The binder covered a surface of strands and loops on its target, an FeS cluster biogenesis domain-containing protein from Bacillaceae. Exposed leucine, isoleucine and proline side chains lay there beside a loop rich in glycine and cysteine, with charged residues around the edge.

Target sequence: MKLRITDEAKKKLEDMKDQSRPIIRLYYDTEGCGCGVNGLPTIRFTDQILKTDNLVVNAEYKVIIDRQQATFFKPDMKLDFIKNSFRLSSPDGILNPIISPKDVKEGEAV

The starting design was a helical minibinder of 82 residues: SNLTPDEELVEFFRLKIRFRRLAAKGRTREVSQAEFALGVYLMPRAIEIGMAPDVARASYEYMDRHYGSYEGMADLRRYFNQ

Computed backbone of the complex, before any changes:
């Protein structure tokens, strides 16, 4: 699994970076879903790596994903920053066009 | 005003986030028929613009599960079962 981070997304991530939570988690947000398959693919800052996490290939950031959530993402993904939101996409299409910087910084990560 | 294709995609995601948040709180009735109808209208457009197929299916299944009695839902069922 690989995440490409564009220059625009990197610029925003560095601007909002919290030294206490330097890791990027690919996170499947299932809040309000009883079945676990109707979540929102997103990202979170975290300081924790769990035994259930796998590494996601990226040259500049430490990126992780819970292996049980990996099925909701794609082998190859791009993170961009467009019109004040992060956008997560793959060659198959757009996964989430409006990931808010607030949710990335303040959202639940585990 | 006229939304660009990208703005239609973003608007669909805003509506699905709202539908999901209200369903999580047991407050589905606060989604008006007009709001739900807009979501029904925008979903095929979001797919045509480039929403990932699995994200589209998950969104459809969520709307059917929690808003299955809304008038527009029959149109989405036809769209996804063709």
């Amino acid at each position: 699994m690989k995440l490409r981070i564009t220059d625009e997304a990197k610029k925003k991530l560095e601007d909002m970076k919290d030294q206490s939570r330097p890791i990027i988690r690919l996170y499947y947000d299932t809040e309000g879903c009883g079945c676990g398959v109707n979540g929102l693919p997103t990202i979170r800052f975290t300081d924790q790596i769990l035994k259930t996490d796998n590494l996601v290939v990226n040259a500049e950031y430490k990126v992780i994903i819970d292996r049980q959530q990996a099925t909701f993402f794609k082998p190859d993904m791009k993170l961009d920053f467009i019109k004040n939101s992060f956008r997560l996409s793959s060659p198959d299409g757009i996964l989430n066009p409006i990931i808010s910087p607030k949710d990335v910084k303040e959202g639940e990560a585990v | 005003s006229n939304l660009t294709p990208d703005e239609e995609l973003v608007e669909f995601f805003r509506l699905k986030i709202r539908f999901r948040r209200l369903a999580a709180k047991g407050r589905t009735r606060e989604v008006s028929q007009a709001e739900f109808a807009l979501g029904v209208y925008l979903m095929p457009r979001a797919i045509e613009i480039g929403m990932a197929p699995d994200v589209a299916r998950a969104s459809y299944e969520y709307m059917d599960r929690h808003y299955g009695s809304y008038e527009g839902m029959a149109d989405l069922r036809r769209y996804f079962n063709q």

None of these binders was made or assayed, so every structure and outcome is a prediction. Each mutant was built from, and compared with, the reference, meaning the best design up to that point.

## Mutant 1: R20K/D54N/V55K

In the starting binder, R20 of helix 1 rested on target L40. On helix 3, D54 formed a salt bridge with target K74, and V55 touched target L95. The mutant scored far below the reference. K20 and K55 hydrogen-bonded to the target backbone at N38 and G39, respectively, but the salt bridge vanished and binder L9 and F13 lost contacts. The new bonds probably could not repay these losses or the cost of placing a charge against a leucine.

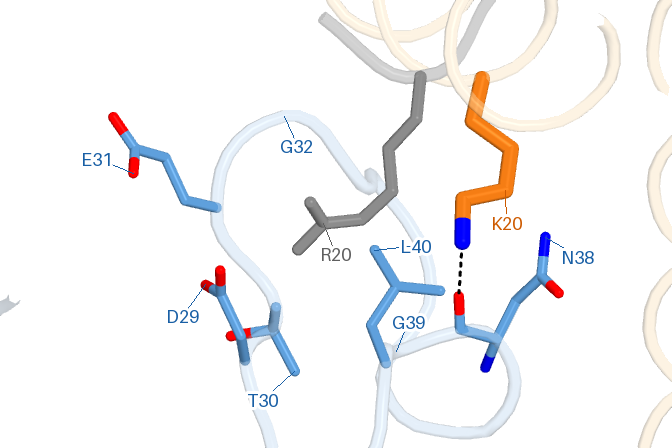
R20K is shown near target N38, G39 and L40, with the old side chain gray, the new one orange and target residues blue. Each close-up shows one of several predicted models, with close polar atoms joined by dashes; a bond that most other predictions lack is treated as absent in the text.

## Mutant 2: D6E/L9P/R20V

All three edits fell in helix 1, where D6 paired with target R87, L9 lay against target I94 and P97, and R20 met target L40. This combination scored far below the reference, and it could not be placed reliably on the target. Proline may have disrupted the helix, although its effect was not separated from the others.

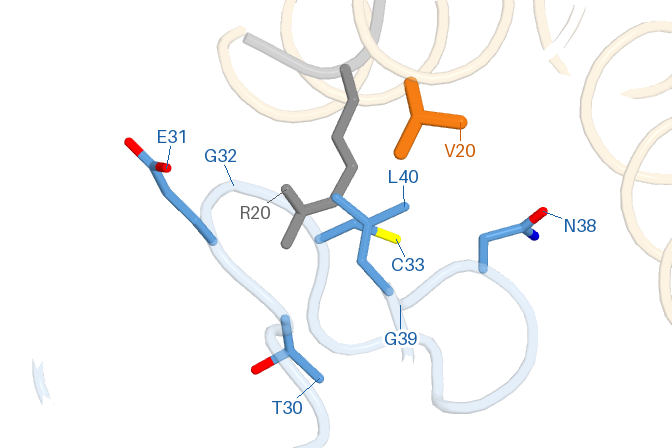
R20V is shown with target E31, G32, N38 and L40.

## Mutant 3: K16R

Binder K16, in helix 1, only grazed target L40. With arginine there, the design scored below the reference. R16 hydrogen-bonded to target N38 and the backbone of G39, while the binder shifted, gaining some contacts but losing those of L9 with target P97 and Y62 with target N38. Satisfying the arginine may have drawn the binder into a poorer overall fit.

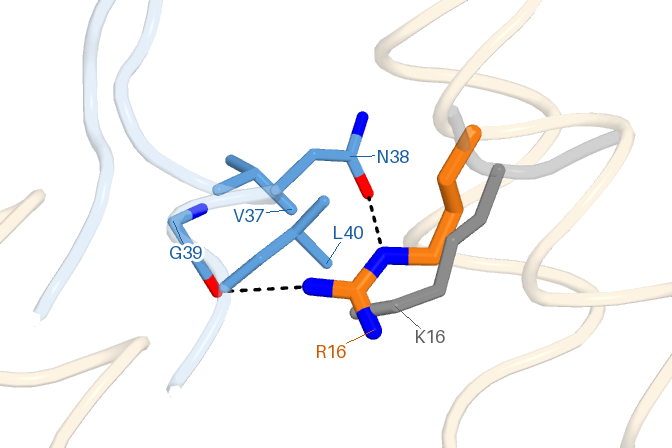
K16R is shown beside target V37, N38, G39 and L40.

## Mutant 4: V10D/G50L

V10 of helix 1 sat against target P97 and I98, and G50, in the loop before helix 3, shared a backbone hydrogen bond with target I94. The pair scored far below the reference and gave no dependable model of the complex. A carboxylate on a nonpolar patch and a bulky residue in place of a loop glycine were both plausible causes.

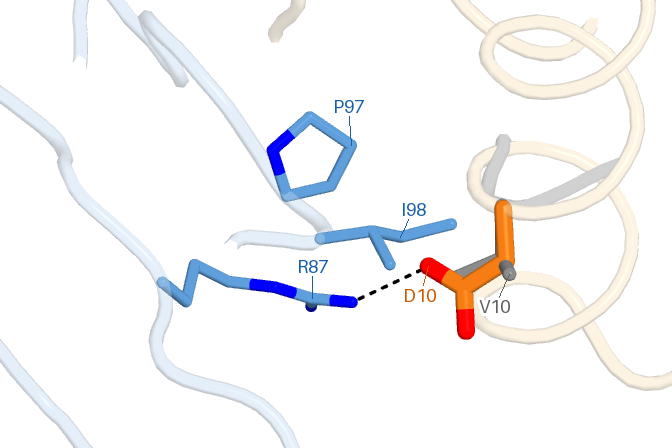
V10D is shown with target R87, P97 and I98.

## Mutant 5: F13V/D54Y

Binder F13 spread from helix 1 across target L95 through I98, while D54 paired with target K74. Replacing both gave a mutant that scored below the reference. V13 reached target L40 and kept P97 and I98, but lost L95 and N96. Y54 lay against target K74 and L95 and hydrogen-bonded to the backbone of F72. These contacts apparently did not make up for the lost phenyl ring and charge pair.

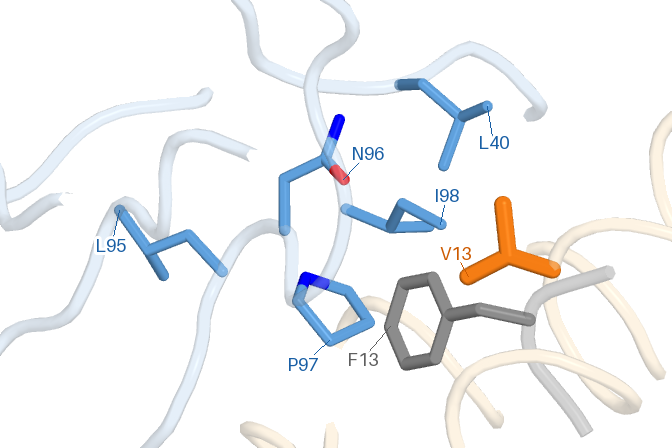
F13V is shown among target L40 and L95 through I98.

## Mutant 6: M51Y/D54F

The binder's loop residue M51 brushed target I94, and D54 held its salt bridge to target K74. The mutant scored below the reference. Y51 remained at the margin, whereas F54 settled against target T71, F72 and K74. Nonpolar contact seemed a poor substitute for the salt bridge, though the loop edit may also have contributed.

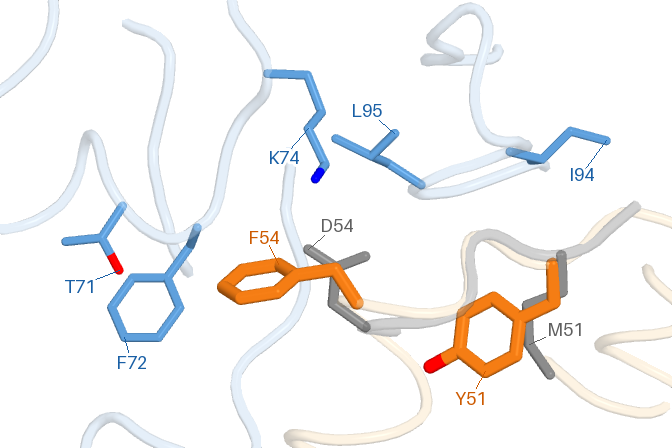
D54F and M51Y are shown with target T71, F72, K74, I94 and L95.

## Mutant 7: L9S/F13L

L9 and F13, a turn apart on helix 1, together covered target I94 through I98. With serine and leucine in their places, the design scored far below the reference. No trustworthy binding arrangement emerged, perhaps because the smaller side chains buried too little of this largely hydrophobic stretch.

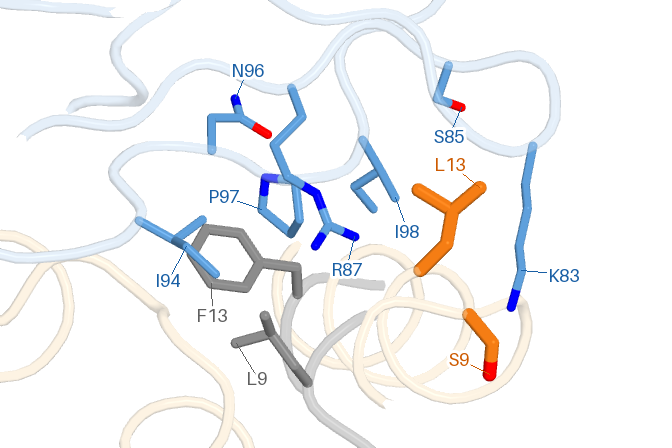
F13L and L9S, overlaid on the reference pose, are shown near target I94, N96, P97 and I98.

## Mutant 8: P53Y

P53, at the start of binder helix 3, made only glancing contact with target D92. The tyrosine mutant scored about level with the reference and was not kept. Y53 found no lasting partner on the target, suggesting that this position contributed little to the interface.

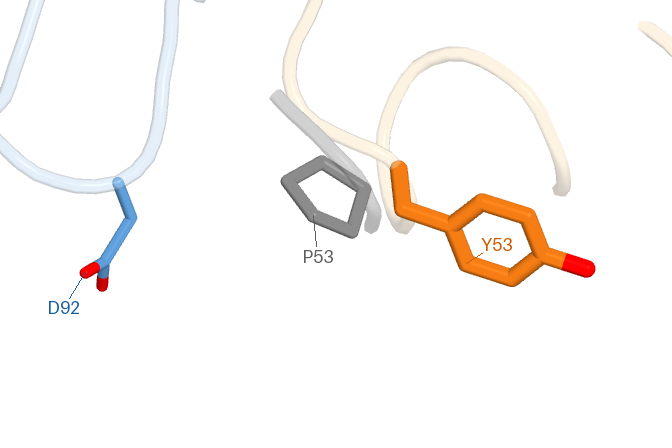
P53Y is shown near target D92.

## Mutant 9: R20V/A24I/V55L

On helix 1, R20 touched target L40 and A24 touched target G32; on helix 3, V55 met target L95. Together the edits scored far below the reference. I24 lay against target C33 and L55 stayed on L95, but V20 left L40 and scarcely reached N38. Losing the long arginine was a possible cause, since every mutant lacking it fared badly, but none changed it alone.

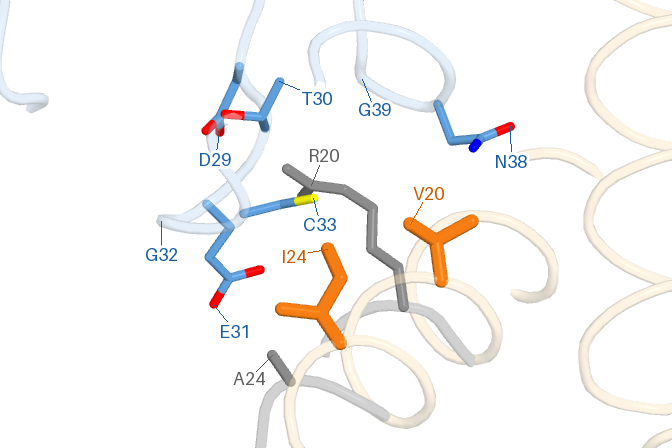
R20V and A24I are shown with target D29 through C33, N38 and G39.

## Mutant 10: A58Y/Y62F

In helix 3, A58 lay just within reach of target V37 and N38. Binder Y62 touched target C33 and N38 and hydrogen-bonded to the backbone of G32. This mutant scored above the reference and replaced it, carrying both edits forward. Y58 rested on target V37 and F72, while F62 kept N38 but gave up the hydrogen bond. Added nonpolar contact may have helped, but neither edit could be credited separately.

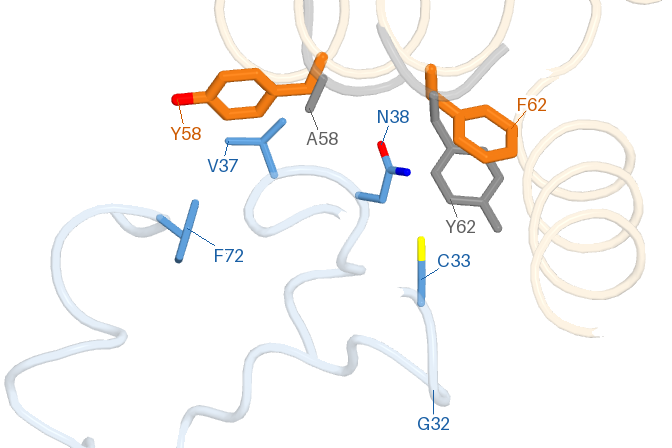
Y62F and A58Y are shown with target G32, C33, V37, N38 and F72.

## Mutant 11: M51V

Binder M51 had only a light contact with target I94. Valine at this loop position scored below the reference. V51 also made little contact, and binder F13 lost its hold on target L95. The direct contacts explained little; a β-branched residue may have altered the shape of the loop.

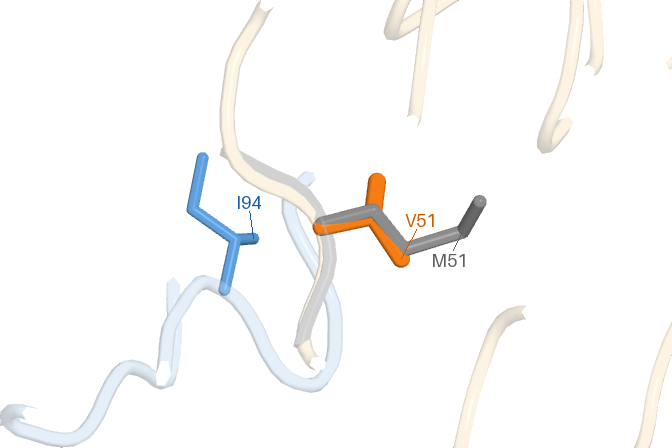
M51V is shown beside target I94.

## Mutant 12: G50F

The binder's loop glycine met target I94 through a hydrogen bond between backbones. The phenylalanine mutant scored below the reference, even though that bond survived and F50 added contacts with target P91, D92 and G93. Glycine adopts backbone angles that strain other residues, which could account for both this result and that of mutant 4.

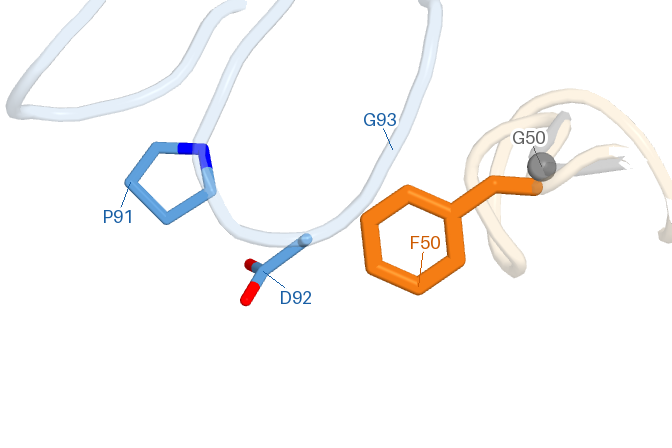
G50F is shown with target P91, D92 and G93.

## Mutant 13: K16L

K16 of helix 1 still made only marginal contact with target L40. With leucine, the design scored above the reference, and the edit was carried forward. L16 nestled against L40, while binder R20 gained contact with target G39 and A52 with target L95. Set beside K16R, this suggested that a nonpolar partner suited target L40 better than a long, charged one.

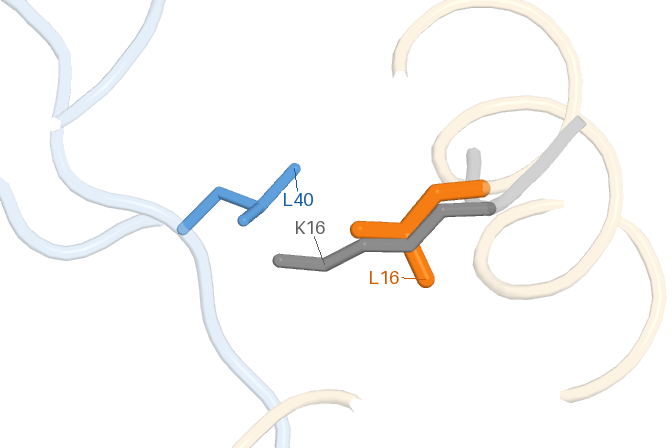
K16L is shown beside target L40.

## Mutant 14: L9Y/R14Y/A52I

In helix 1, L9 touched target I94 and P97, and R14 touched target I98. The loop residue A52 fitted against target G93 and L95 and shared a backbone hydrogen bond with I94. The triple mutant scored far below the reference. Both tyrosines kept the old partners and I52 gained more, but binder F13, L16 and I17 lost target L95, L40 and I98, respectively. The extra bulk probably disturbed the neighboring fit.

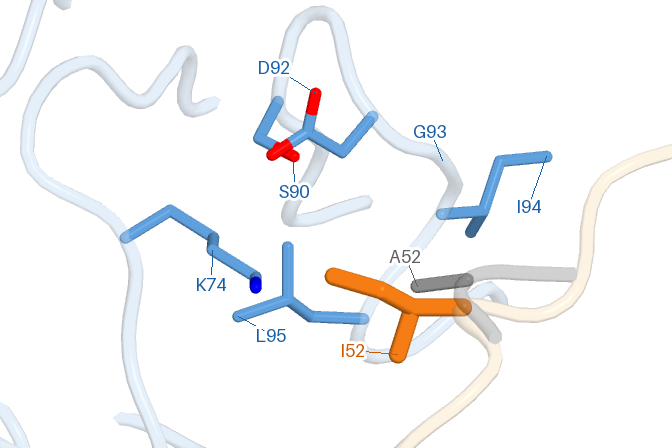
A52I is shown among target K74 and D92 through L95.

## Mutant 15: R21V

In the reference, R21 of helix 1 formed salt bridges with target E31 and D103. Its replacement scored below the reference. V21 still touched E31, but both bridges disappeared, as did one from binder R20 to E31. The likely cost was the removal of positive charge facing an acidic part of the target.

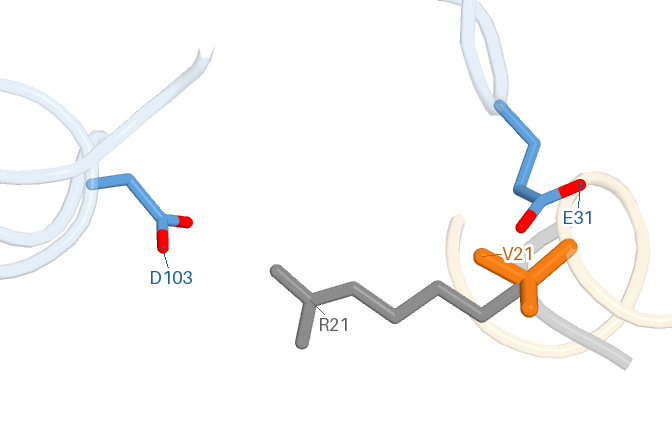
R21V is shown with target E31 and D103.

## Mutant 16: I49N

I49, in binder helix 2, had no persistent contact with the target. The asparagine mutant scored about the same as the reference, which stayed in place. N49 skimmed target I94; elsewhere, binder V55 gained target P41, while R20 and R21 each lost an interaction with target E31. These changes seemed either minor or offsetting.

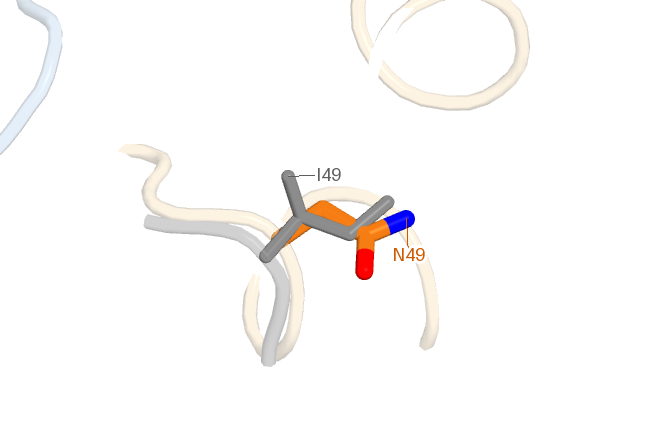
I49N is shown with no target residue close enough to draw.

## Mutant 17: Y58A/R65E/H66K

Along helix 3, Y58 rested on target V37 and F72, R65 brushed target N38, and H66 hydrogen-bonded to that same asparagine. The mutant scored above the reference and took its place. E65 hydrogen-bonded to the backbone of target G34, A58 touched target N38, and K66 made only faint contacts. Binder A23 and F62 gained target G32, although F13 lost target L95 and N96. The edits may jointly have improved the fit to the glycine-rich loop, and Y58 was dispensable in this setting.

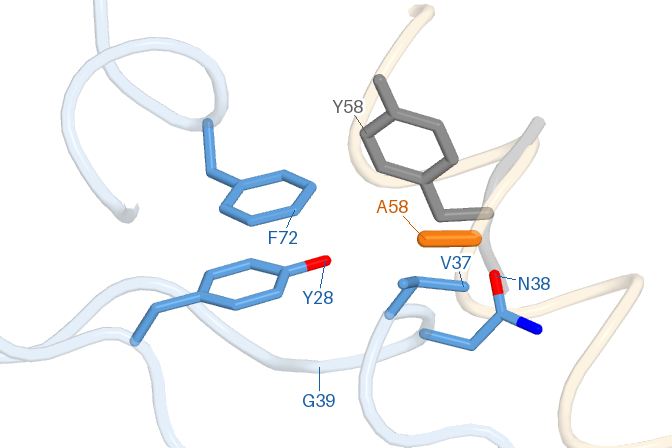
Y58A is shown with target V37, N38 and F72.

## Mutant 18: V10W/I17L/F62K

V10 and I17 of helix 1 both touched target I98, and F62 of helix 3 lay on target G32. The three edits scored far below the reference and left the binder without a credible position on the target. Tryptophan may have crowded I98, or lysine may have been a poor replacement for the flat ring, but the effects could not be separated.

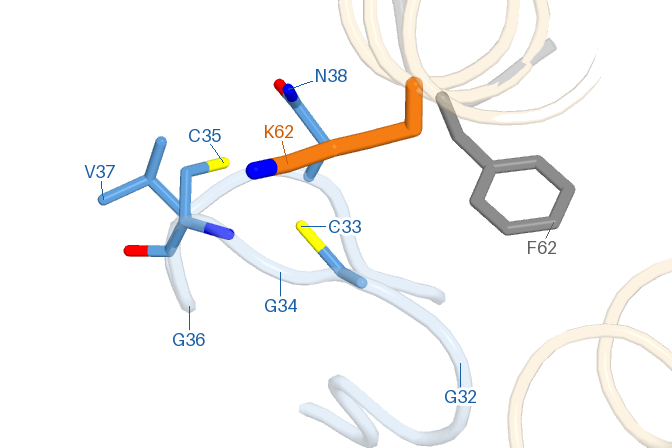
F62K, overlaid on the reference pose, is shown beside target G32 through N38.

## The resulting design and its interface

Mutant 17 was the best design overall and scored far above the start. It carried K16L/Y62F/R65E/H66K, position 58 having returned to alanine.

Final sequence: SNLTPDEELVEFFRLLIRFRRLAAKGRTREVSQAEFALGVYLMPRAIEIGMAPDVARASYEFMDEKYGSYEGMADLRRYFNQ

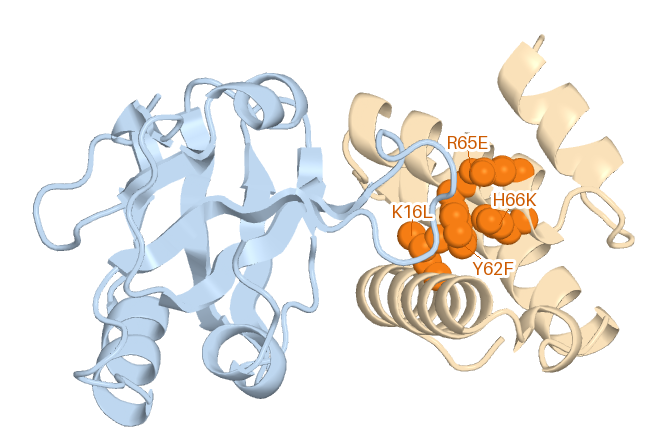
The final complex is shown with the target pale blue, the binder pale orange and the side chains that differ from the start as orange spheres.

The predictions favored a nonpolar face on binder helix 1, with L9, V10, F13 and I17 covering target I94, P97 and I98, and L16 meeting target L40. Complementary charges bordered this face: binder D6 paired with target K83 and R87, R21 with target D103, and D54 with target K74. Single edits supported leucine at 16 and arginine at 21. The case for the others, and for the long R20 beside target L40, rested on contacts and combined edits.

In the binder's loop, the models preferred small G50 and A52, whose backbones bonded to target I94, with methionine retained between them. On helix 3, they favored compact, nonpolar V55 against target P41 and L95, and the combination of A58, F62, E65 and K66 along the glycine-rich loop. Binder positions 49 and 53 each tolerated the one replacement tried.

The predictions weighed against charge on the nonpolar patches, proline within helix 1, shrinking its hydrophobic side chains, adding bulk to the loop and giving up salt bridges. Extra contacts alone did not ensure better predicted binding, especially when they came at the expense of the fit elsewhere.